User: The target is a putative AraC family transcriptional regulator from Pedobacter sp. BAL39, possibly just one domain of it.

Target sequence: MEMRNIKMERLNLIIHNSANTAPNRIFNLFSTLLEKQFPVEDHTQPIELRSPSEFASRLNIHVNHLNRTLKTIAQKTTSQLINERILREAKSLLRHTDWSVATISFVLGFSELTNFHTFFKKHTNWSPVRFRHSFSS

Starting 72-residue minibinder: SKAEKELKKRFEIKLAVHDEFSRIVDEVGKAGNGPGAKKLKKKEKKLAVLANEADERYLKALKEYRKAKAAQ

Structure prediction before any mutation:
């Protein structure tokens, strides 16, 4: 009876500890939350999760823990992974919709058109309008 | 056609406004908090409004062009 109680306590500790040590699970959940927001099809509402803190809150972990996990598994910060996906969507929306640049900025969670413009030019060396029309030949 | 000419006109205006906006965004970045930065930021805000208006006028012209093409 008491020998079984000791074994059950050790088993419960092992189960509890393994549930807390799954960095690949955190990465997969983050990736799922990120990709669930895309492709953007509704020009009237921005994406829900934009900042590393918003993702960490949804995952119920501290933002520092999320960032360390993603650095370990993907060799990138949380912001880098988010920004790469945002940039990919921005390019897709510019090429495949006739939405205004202001609308694209809004749905991608930028507070001002200037911020989207700076972001896009930093990562592509093109203004959004120039990118949209650069491959029409 | 008249709709096609208006579309081309609005495209050129949109491109010119966005080019100037891009140039001013770069100048604001270079100025930081230095002399003239407040004036440049004010110009940036004005050009952001003009860029949005140019987009809206272009999209209206595009809608009218598509409507005219569909009637043919």
């Amino acid at each position: 009876m008491e020998m079984r109680n000791i074994k059950m306590e050790r088993l419960n500790l092992i189960i509890h500890n393994s549930a807390n040590t799954a960095p690949n699970r955190i990465f997969n959940l983050f990736s799922t939350l990120l990709e669930k927001q895309f492709p953007v099809e509704d020009h009237t509402q921005p994406i829900e999760l934009r900042s590393p803190s918003e993702f960490a809150s949804r995952l119920n972990i501290h933002v520092n823990h999320l960032n360390r996990t993603l650095k370990t598994i993907a060799q990138k910060t949380t912001s880098q992974l988010i920004n790469e996906r945002i940039l990919r969507e921005a390019k897709s929306l510019l090429r495949h919709t006739d939405w205004s640049v202001a609308t694209i900025s809004f749905v991608l969670g930028f507070s001002e058109l200037t911020n989207f413009h700076t972001f896009f030019k930093k990562h592509t060396n093109w203004s959004p309008v120039r990118f949209r029309h650069s491959f029409s030949s | 056609s008249k709709a096609e000419k208006e579309l081309k006109k609005r495209f050129e205006i949109k491109l010119a406004v966005h080019d100037e906006f891009s140039r001013i965004v770069d100048e604001v970045g270079k100025a930081g908090n230095g002399p003239g930065a407040k004036k440049l930021k004010k110009k940036e805000k004005k050009l952001a409004v003009l860029a949005n208006e140019a987009d809206e006028r272009y999209l209206k012209a595009l809608k009218e062009y598509r409507k005219a093409k569909a009637a043919q």

Where do they meet?

Reply: The site is mostly helical and runs from the target's Asp98 to Ser136. On the binder's first helix, Phe11 and Lys14 meet target His133, His18 lies against Val101 and Val129, and Phe21 covers Leu113, Thr114 and His117. Binder Asp19 and Asp26 pair with target Arg130 and Lys121, while the second helix reaches the loop around Ser100. All structures and binding effects here are computed, and none has been tested by experiment.

User: What does Asp26→Thr do to the binder?

Reply: Predicted binding is weaker. Asp26 forms a salt bridge with target Lys121, which a neutral threonine cannot keep. That probably explains the loss, though the mutant has no reliable pose to inspect.

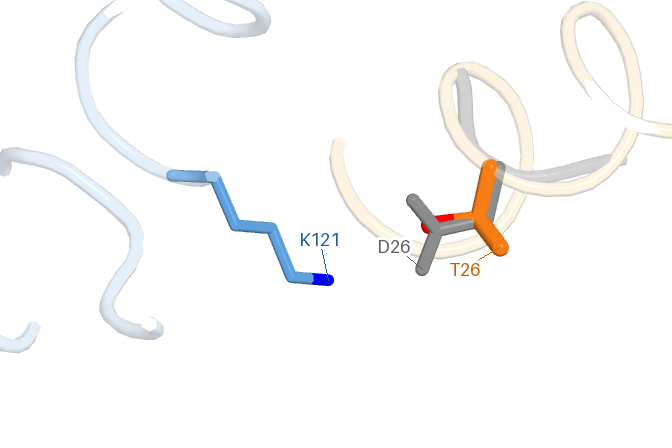
Asp26→Thr overlaid on the earlier pose near target Lys121, with the old side chain gray, the new one orange and the target blue. Dashes in these pictures mark polar contacts in a single prediction; the text goes by what most predictions agree on, which may be fewer bonds.

User: And His18→Tyr?

Reply: This is a predicted gain, and it becomes the running best. Both rings rest on target Val101 and Val129, but the larger tyrosine may cover these nonpolar side chains better. Binder Asn52 also picks up a contact with target Ala102.

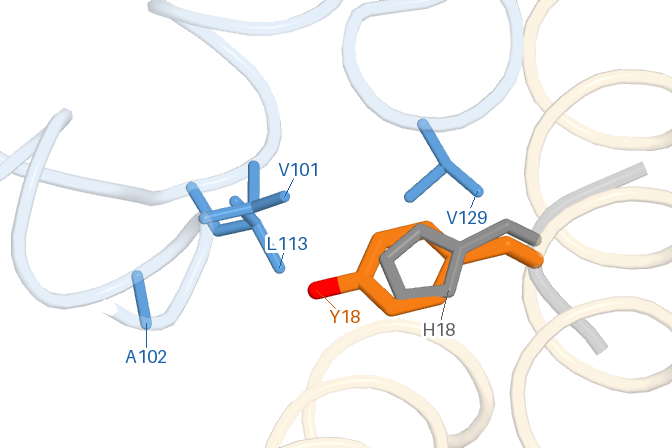
His18→Tyr with target Val101, Ala102, Leu113 and Val129.

User: How does Asp55→Phe fare?

Reply: Predicted binding is much weaker. Asp55, on the second helix, touches target Ser100 and accepts a hydrogen bond from the Val101 backbone. No dependable pose emerges for the mutant, but a bulky ring unable to accept that bond is a likely cause.

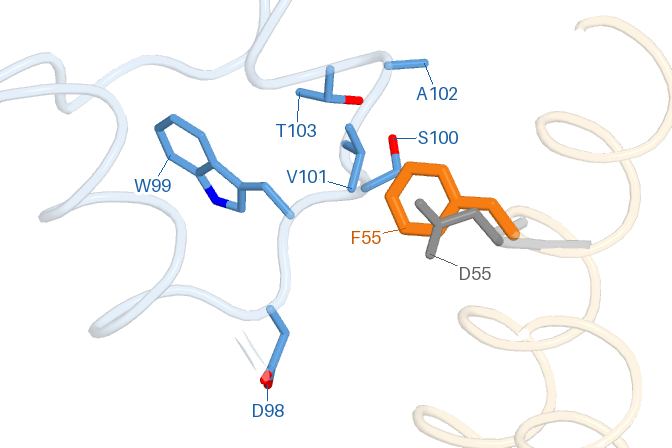
Asp55→Phe overlaid on the earlier pose beside target residues Asp98 through Thr103.

User: What about Val17→Ala together with Asp55→Glu?

Reply: The pair strengthens predicted binding, and both edits join the running best. Glu55 keeps the Ser100 contact and the backbone hydrogen bond, while also leaning on target Val101 and forming a salt bridge with Arg132. Position 17, on the first helix, has no lasting target contact either way. The longer acid offers a plausible explanation, but neither edit is tested alone.

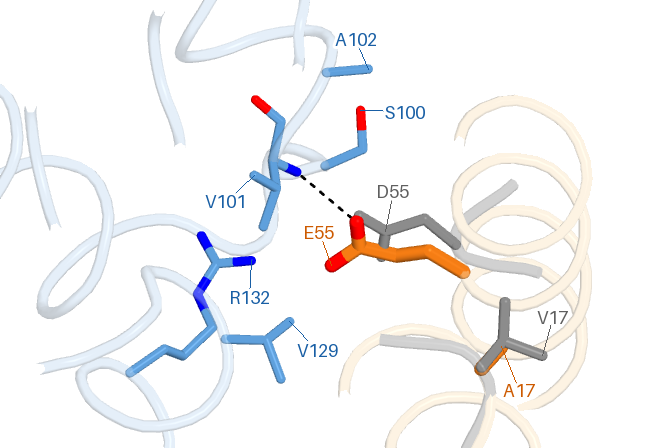
Val17→Ala and Asp55→Glu with target Ser100, Val101, Ala102, Val129 and Arg132.

User: What happens with Asp19→Glu?

Reply: It brings a large predicted loss. Either acid forms a salt bridge with target Arg130, so the contacts don't explain it. The extra length may fit poorly here.

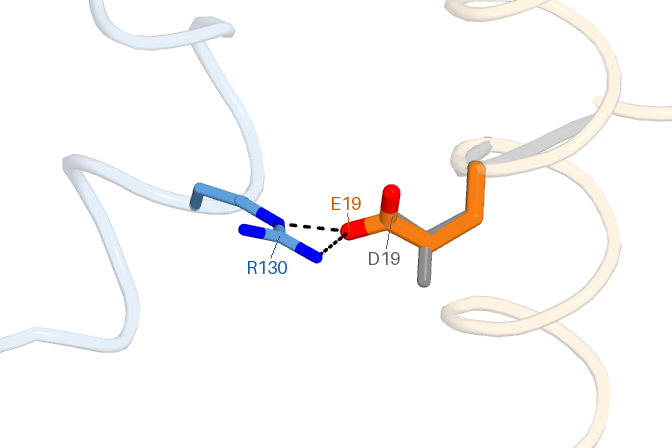
Asp19→Glu beside target Arg130.

User: And Asn52→Met?

Reply: Predicted binding is stronger, so Met52 is carried forward. Asn52, on the second helix, only grazes target Ser100 and Ala102, whereas methionine settles against Ala102 and Leu113. A flexible, nonpolar side chain seems to suit this hydrophobic patch better than a short amide.

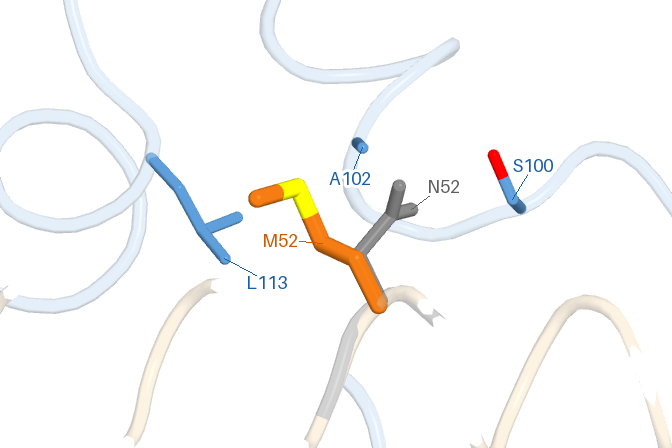
Asn52→Met with target Ser100, Ala102 and Leu113.

User: How about Asp19→Leu with Phe21→Tyr?

Reply: Predicted binding is far weaker, and the mutant cannot be placed with confidence. Leucine removes the charge that pairs with target Arg130, and tyrosine adds a hydroxyl to the ring lying on Leu113, Thr114 and His117. Either edit, or both, could be responsible.

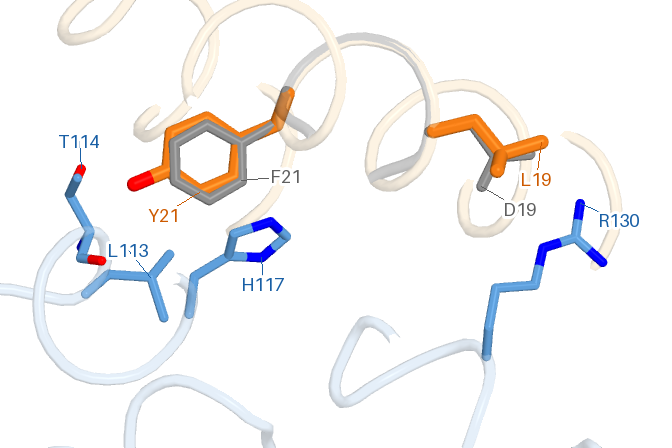
Asp19→Leu and Phe21→Tyr overlaid on the earlier pose near target Leu113, Thr114, His117 and Arg130.

User: What does Leu62→Val do?

Reply: The result is a large predicted loss. Leu62 just brushes target Asp98, and valine has no persistent target contact. So small a change hardly explains the drop. Valine, branched close to the backbone, is less suited to helices and might unsettle the second one.

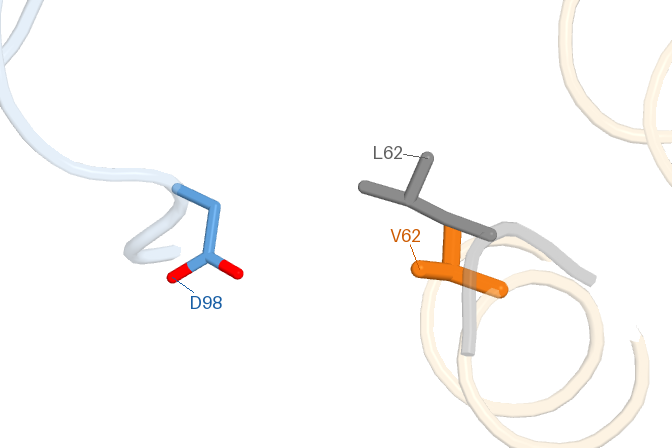
Leu62→Val near target Asp98.

User: And Phe11→Tyr?

Reply: This weakens predicted binding. Tyrosine rests on target His133 as phenylalanine does, and binder Lys14 even adds packing against that histidine. The contacts leave the loss unexplained.

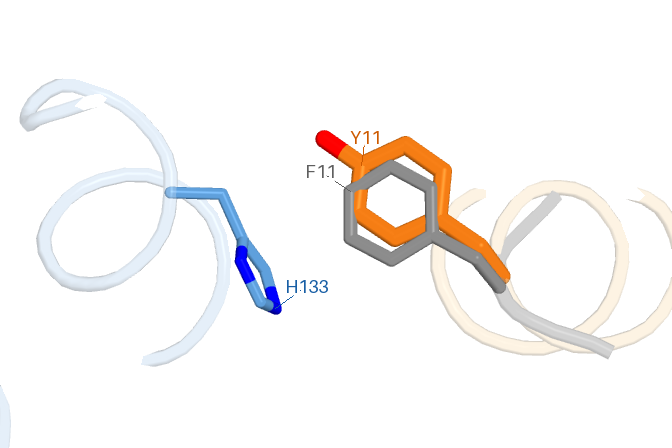
Phe11→Tyr beside target His133.

User: What comes of Glu56→Ser?

Reply: Predicted binding is essentially unchanged, and Glu56 stays. It only skims target Ser100, and serine makes no regular contact, so this side chain appears to contribute little.

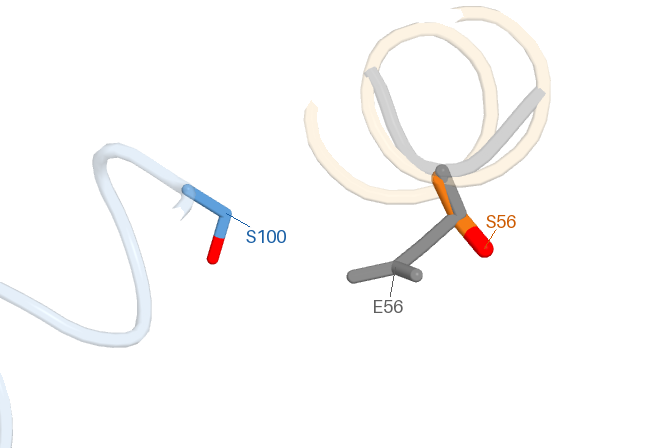
Glu56→Ser near target Ser100.

User: What about Phe21→Leu with Glu44→Leu?

Reply: Together they give a large predicted loss. Leu21 keeps target His117 but no longer reaches Leu113 or Thr114, while Leu44, on the second helix, still touches Thr114. Binder Ser22 also loses its hydrogen bond to His117, and Val25 its contact with Thr114. Losing the broad ring may loosen this whole patch, though the two edits cannot be separated.

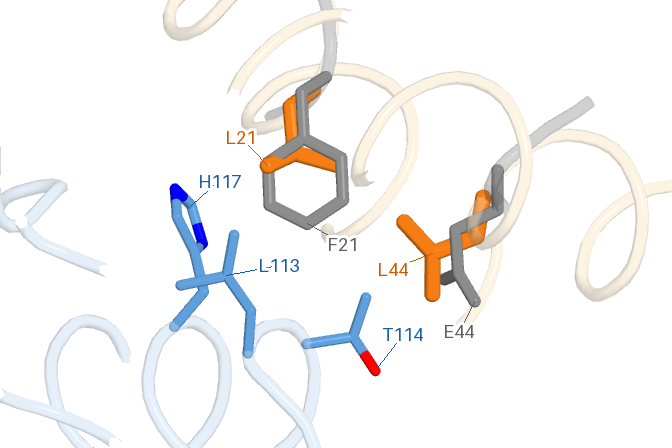
Phe21→Leu and Glu44→Leu with target Leu113, Thr114 and His117.

User: How does Phe11→Lys turn out?

Reply: Predicted binding is stronger, making this the running best. Lysine still lies against target His133, and new contacts appear between binder Leu15 and target Val129, and between binder Leu62 and target Asp98. A slender, flexible chain may let the binder seat itself better than either aromatic ring does.

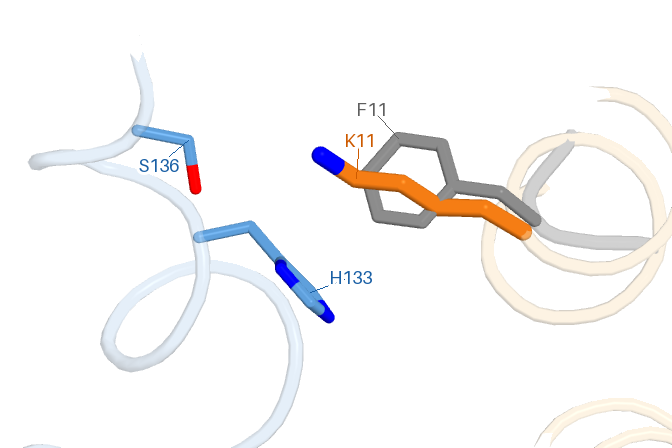
Phe11→Lys with target His133 and Ser136.

User: What does Asp19→Glu do on this background?

Reply: Again, predicted binding is much weaker. The salt bridge to target Arg130 survives, but binder Leu15 loses contact with Val129 and Arg130, and binder Glu44 loses a hydrogen bond to Thr114. The longer acid may keep its partner only by shifting the binder.

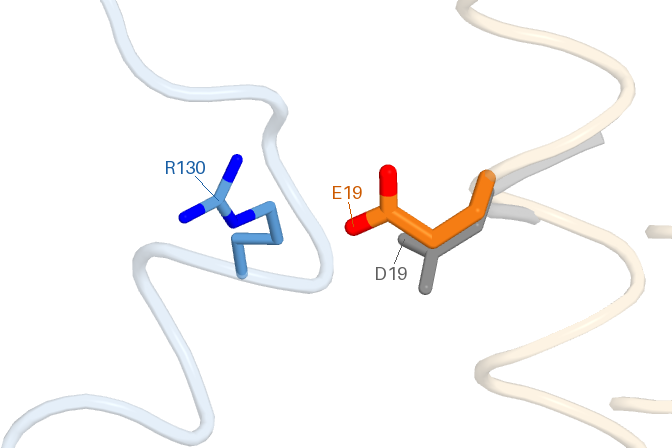
Asp19→Glu in the Lys11 design, beside target Arg130.

User: And Leu15→Ile?

Reply: There is no clear predicted change, so Leu15 remains. Leucine touches target Val129, Arg130 and His133, while isoleucine retains only His133. That suggests some of this packing is dispensable.

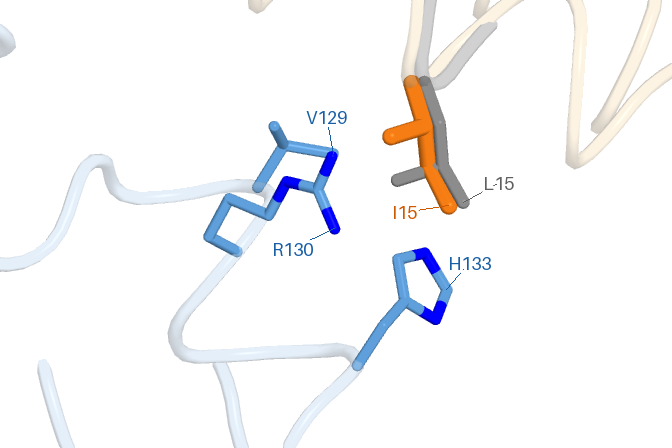
Leu15→Ile with target Val129, Arg130 and His133.

User: What about Lys11→Tyr with Asp26→Thr?

Reply: The predicted loss is large, with no trustworthy pose. The mutant puts a ring back at the position facing target His133 and removes the acid that pairs with Lys121. Tyr11 and Thr26 each weaken predicted binding in earlier designs, so both may contribute.

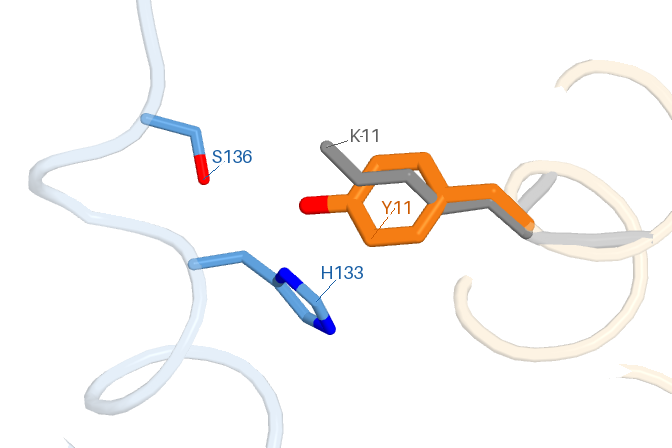
Lys11→Tyr and Asp26→Thr, shown in a close-up of Lys11→Tyr overlaid on the earlier pose near target His133 and Ser136.

User: How does Lys60→Ala fare?

Reply: Predicted binding holds about level, and the running best keeps Lys60. Neither side chain at this second-helix position stays in contact with the target, which fits the lack of effect.

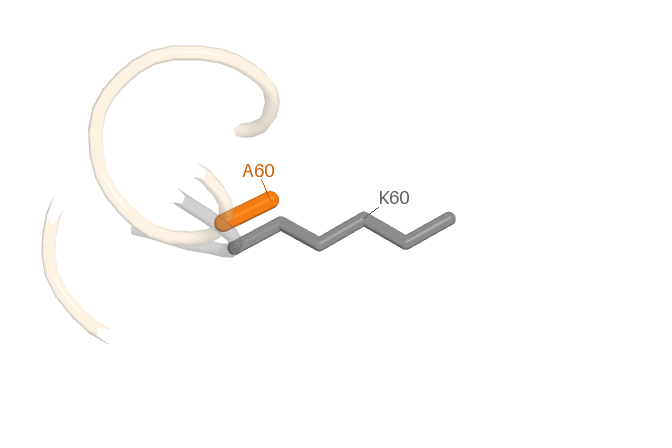
Lys60→Ala, with no target residue close enough to draw.

User: And Lys14→Tyr?

Reply: It makes little difference to predicted binding and is not kept. Like lysine, tyrosine lies against target Val129 and His133 and hydrogen-bonds to His133. Binder Tyr58 gains a contact with His133, but Leu15 loses target Val129, Leu62 loses Asp98, and Glu44 loses its hydrogen bond to Thr114. These changes may offset one another.

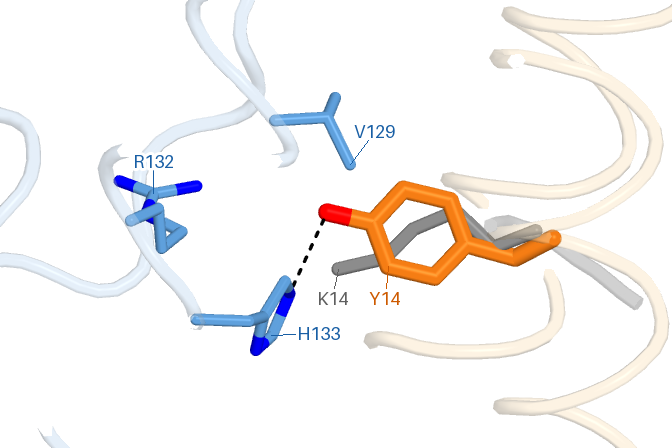
Lys14→Tyr with target Val129, Arg132 and His133.

User: What happens with Leu15→Ala and Tyr18→Ile?

Reply: Predicted binding is far weaker, and the mutant's placement is uncertain. Leu15 covers target Val129, Arg130 and His133, and Tyr18 covers Val101 and Val129. Shrinking both probably leaves the surface around Val129 poorly packed, but each edit's share is unknown.

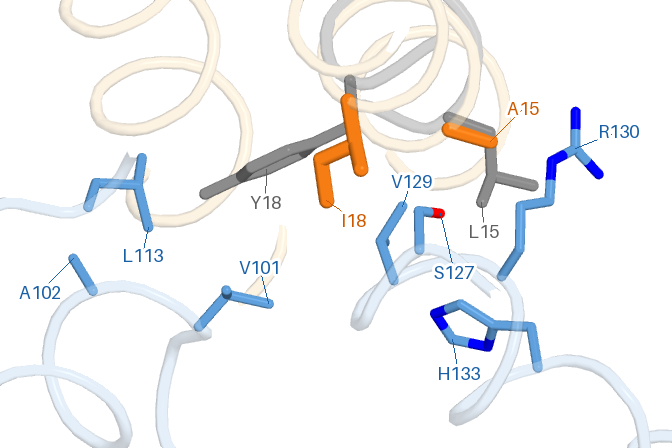
Leu15→Ala and Tyr18→Ile overlaid on the earlier pose, with target residues including Val101, Val129, Arg130 and His133.

User: Which design is best overall?

Reply: The one combining Phe11→Lys, Val17→Ala, His18→Tyr, Asn52→Met and Asp55→Glu. Its predicted binding is much stronger than that of the starting design, and its interface is modeled with confidence.

Final sequence: SKAEKELKKRKEIKLAAYDEFSRIVDEVGKAGNGPGAKKLKKKEKKLAVLAMEAEERYLKALKEYRKAKAAQ

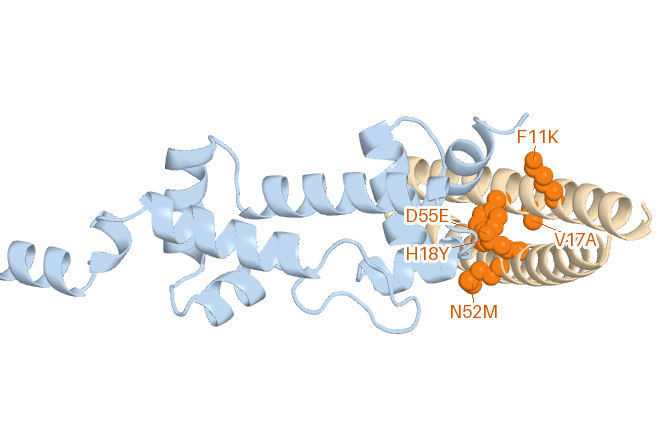
The final complex, with the target pale blue, the binder pale orange and the side chains that differ from the start as orange spheres.

User: So what does this target want from a binder?

Reply: The predictions favor generous packing on its nonpolar patches: binder Tyr18 on target Val101 and Val129, Met52 on Ala102 and Leu113, and Phe21 across Leu113, Thr114 and His117. The support for Phe21 comes only from paired edits. Beside target His133, they prefer lysine to an aromatic ring at binder position 11, while position 14 accepts lysine or tyrosine and position 15 leucine or isoleucine.

They also favor acids of the right length facing the target's basic residues: a short Asp19 for Arg130, Asp26 for Lys121, and Glu55, adopted alongside Ala17, for Arg132 and the Val101 backbone. Binder Arg66 pairs with target Asp98, though no edit tests it, and positions 56 and 60 seem to matter little.

The predictions argue against lengthening Asp19, replacing Asp26 with threonine, placing phenylalanine at 55 or valine at 62, and shrinking positions 15 and 18 together.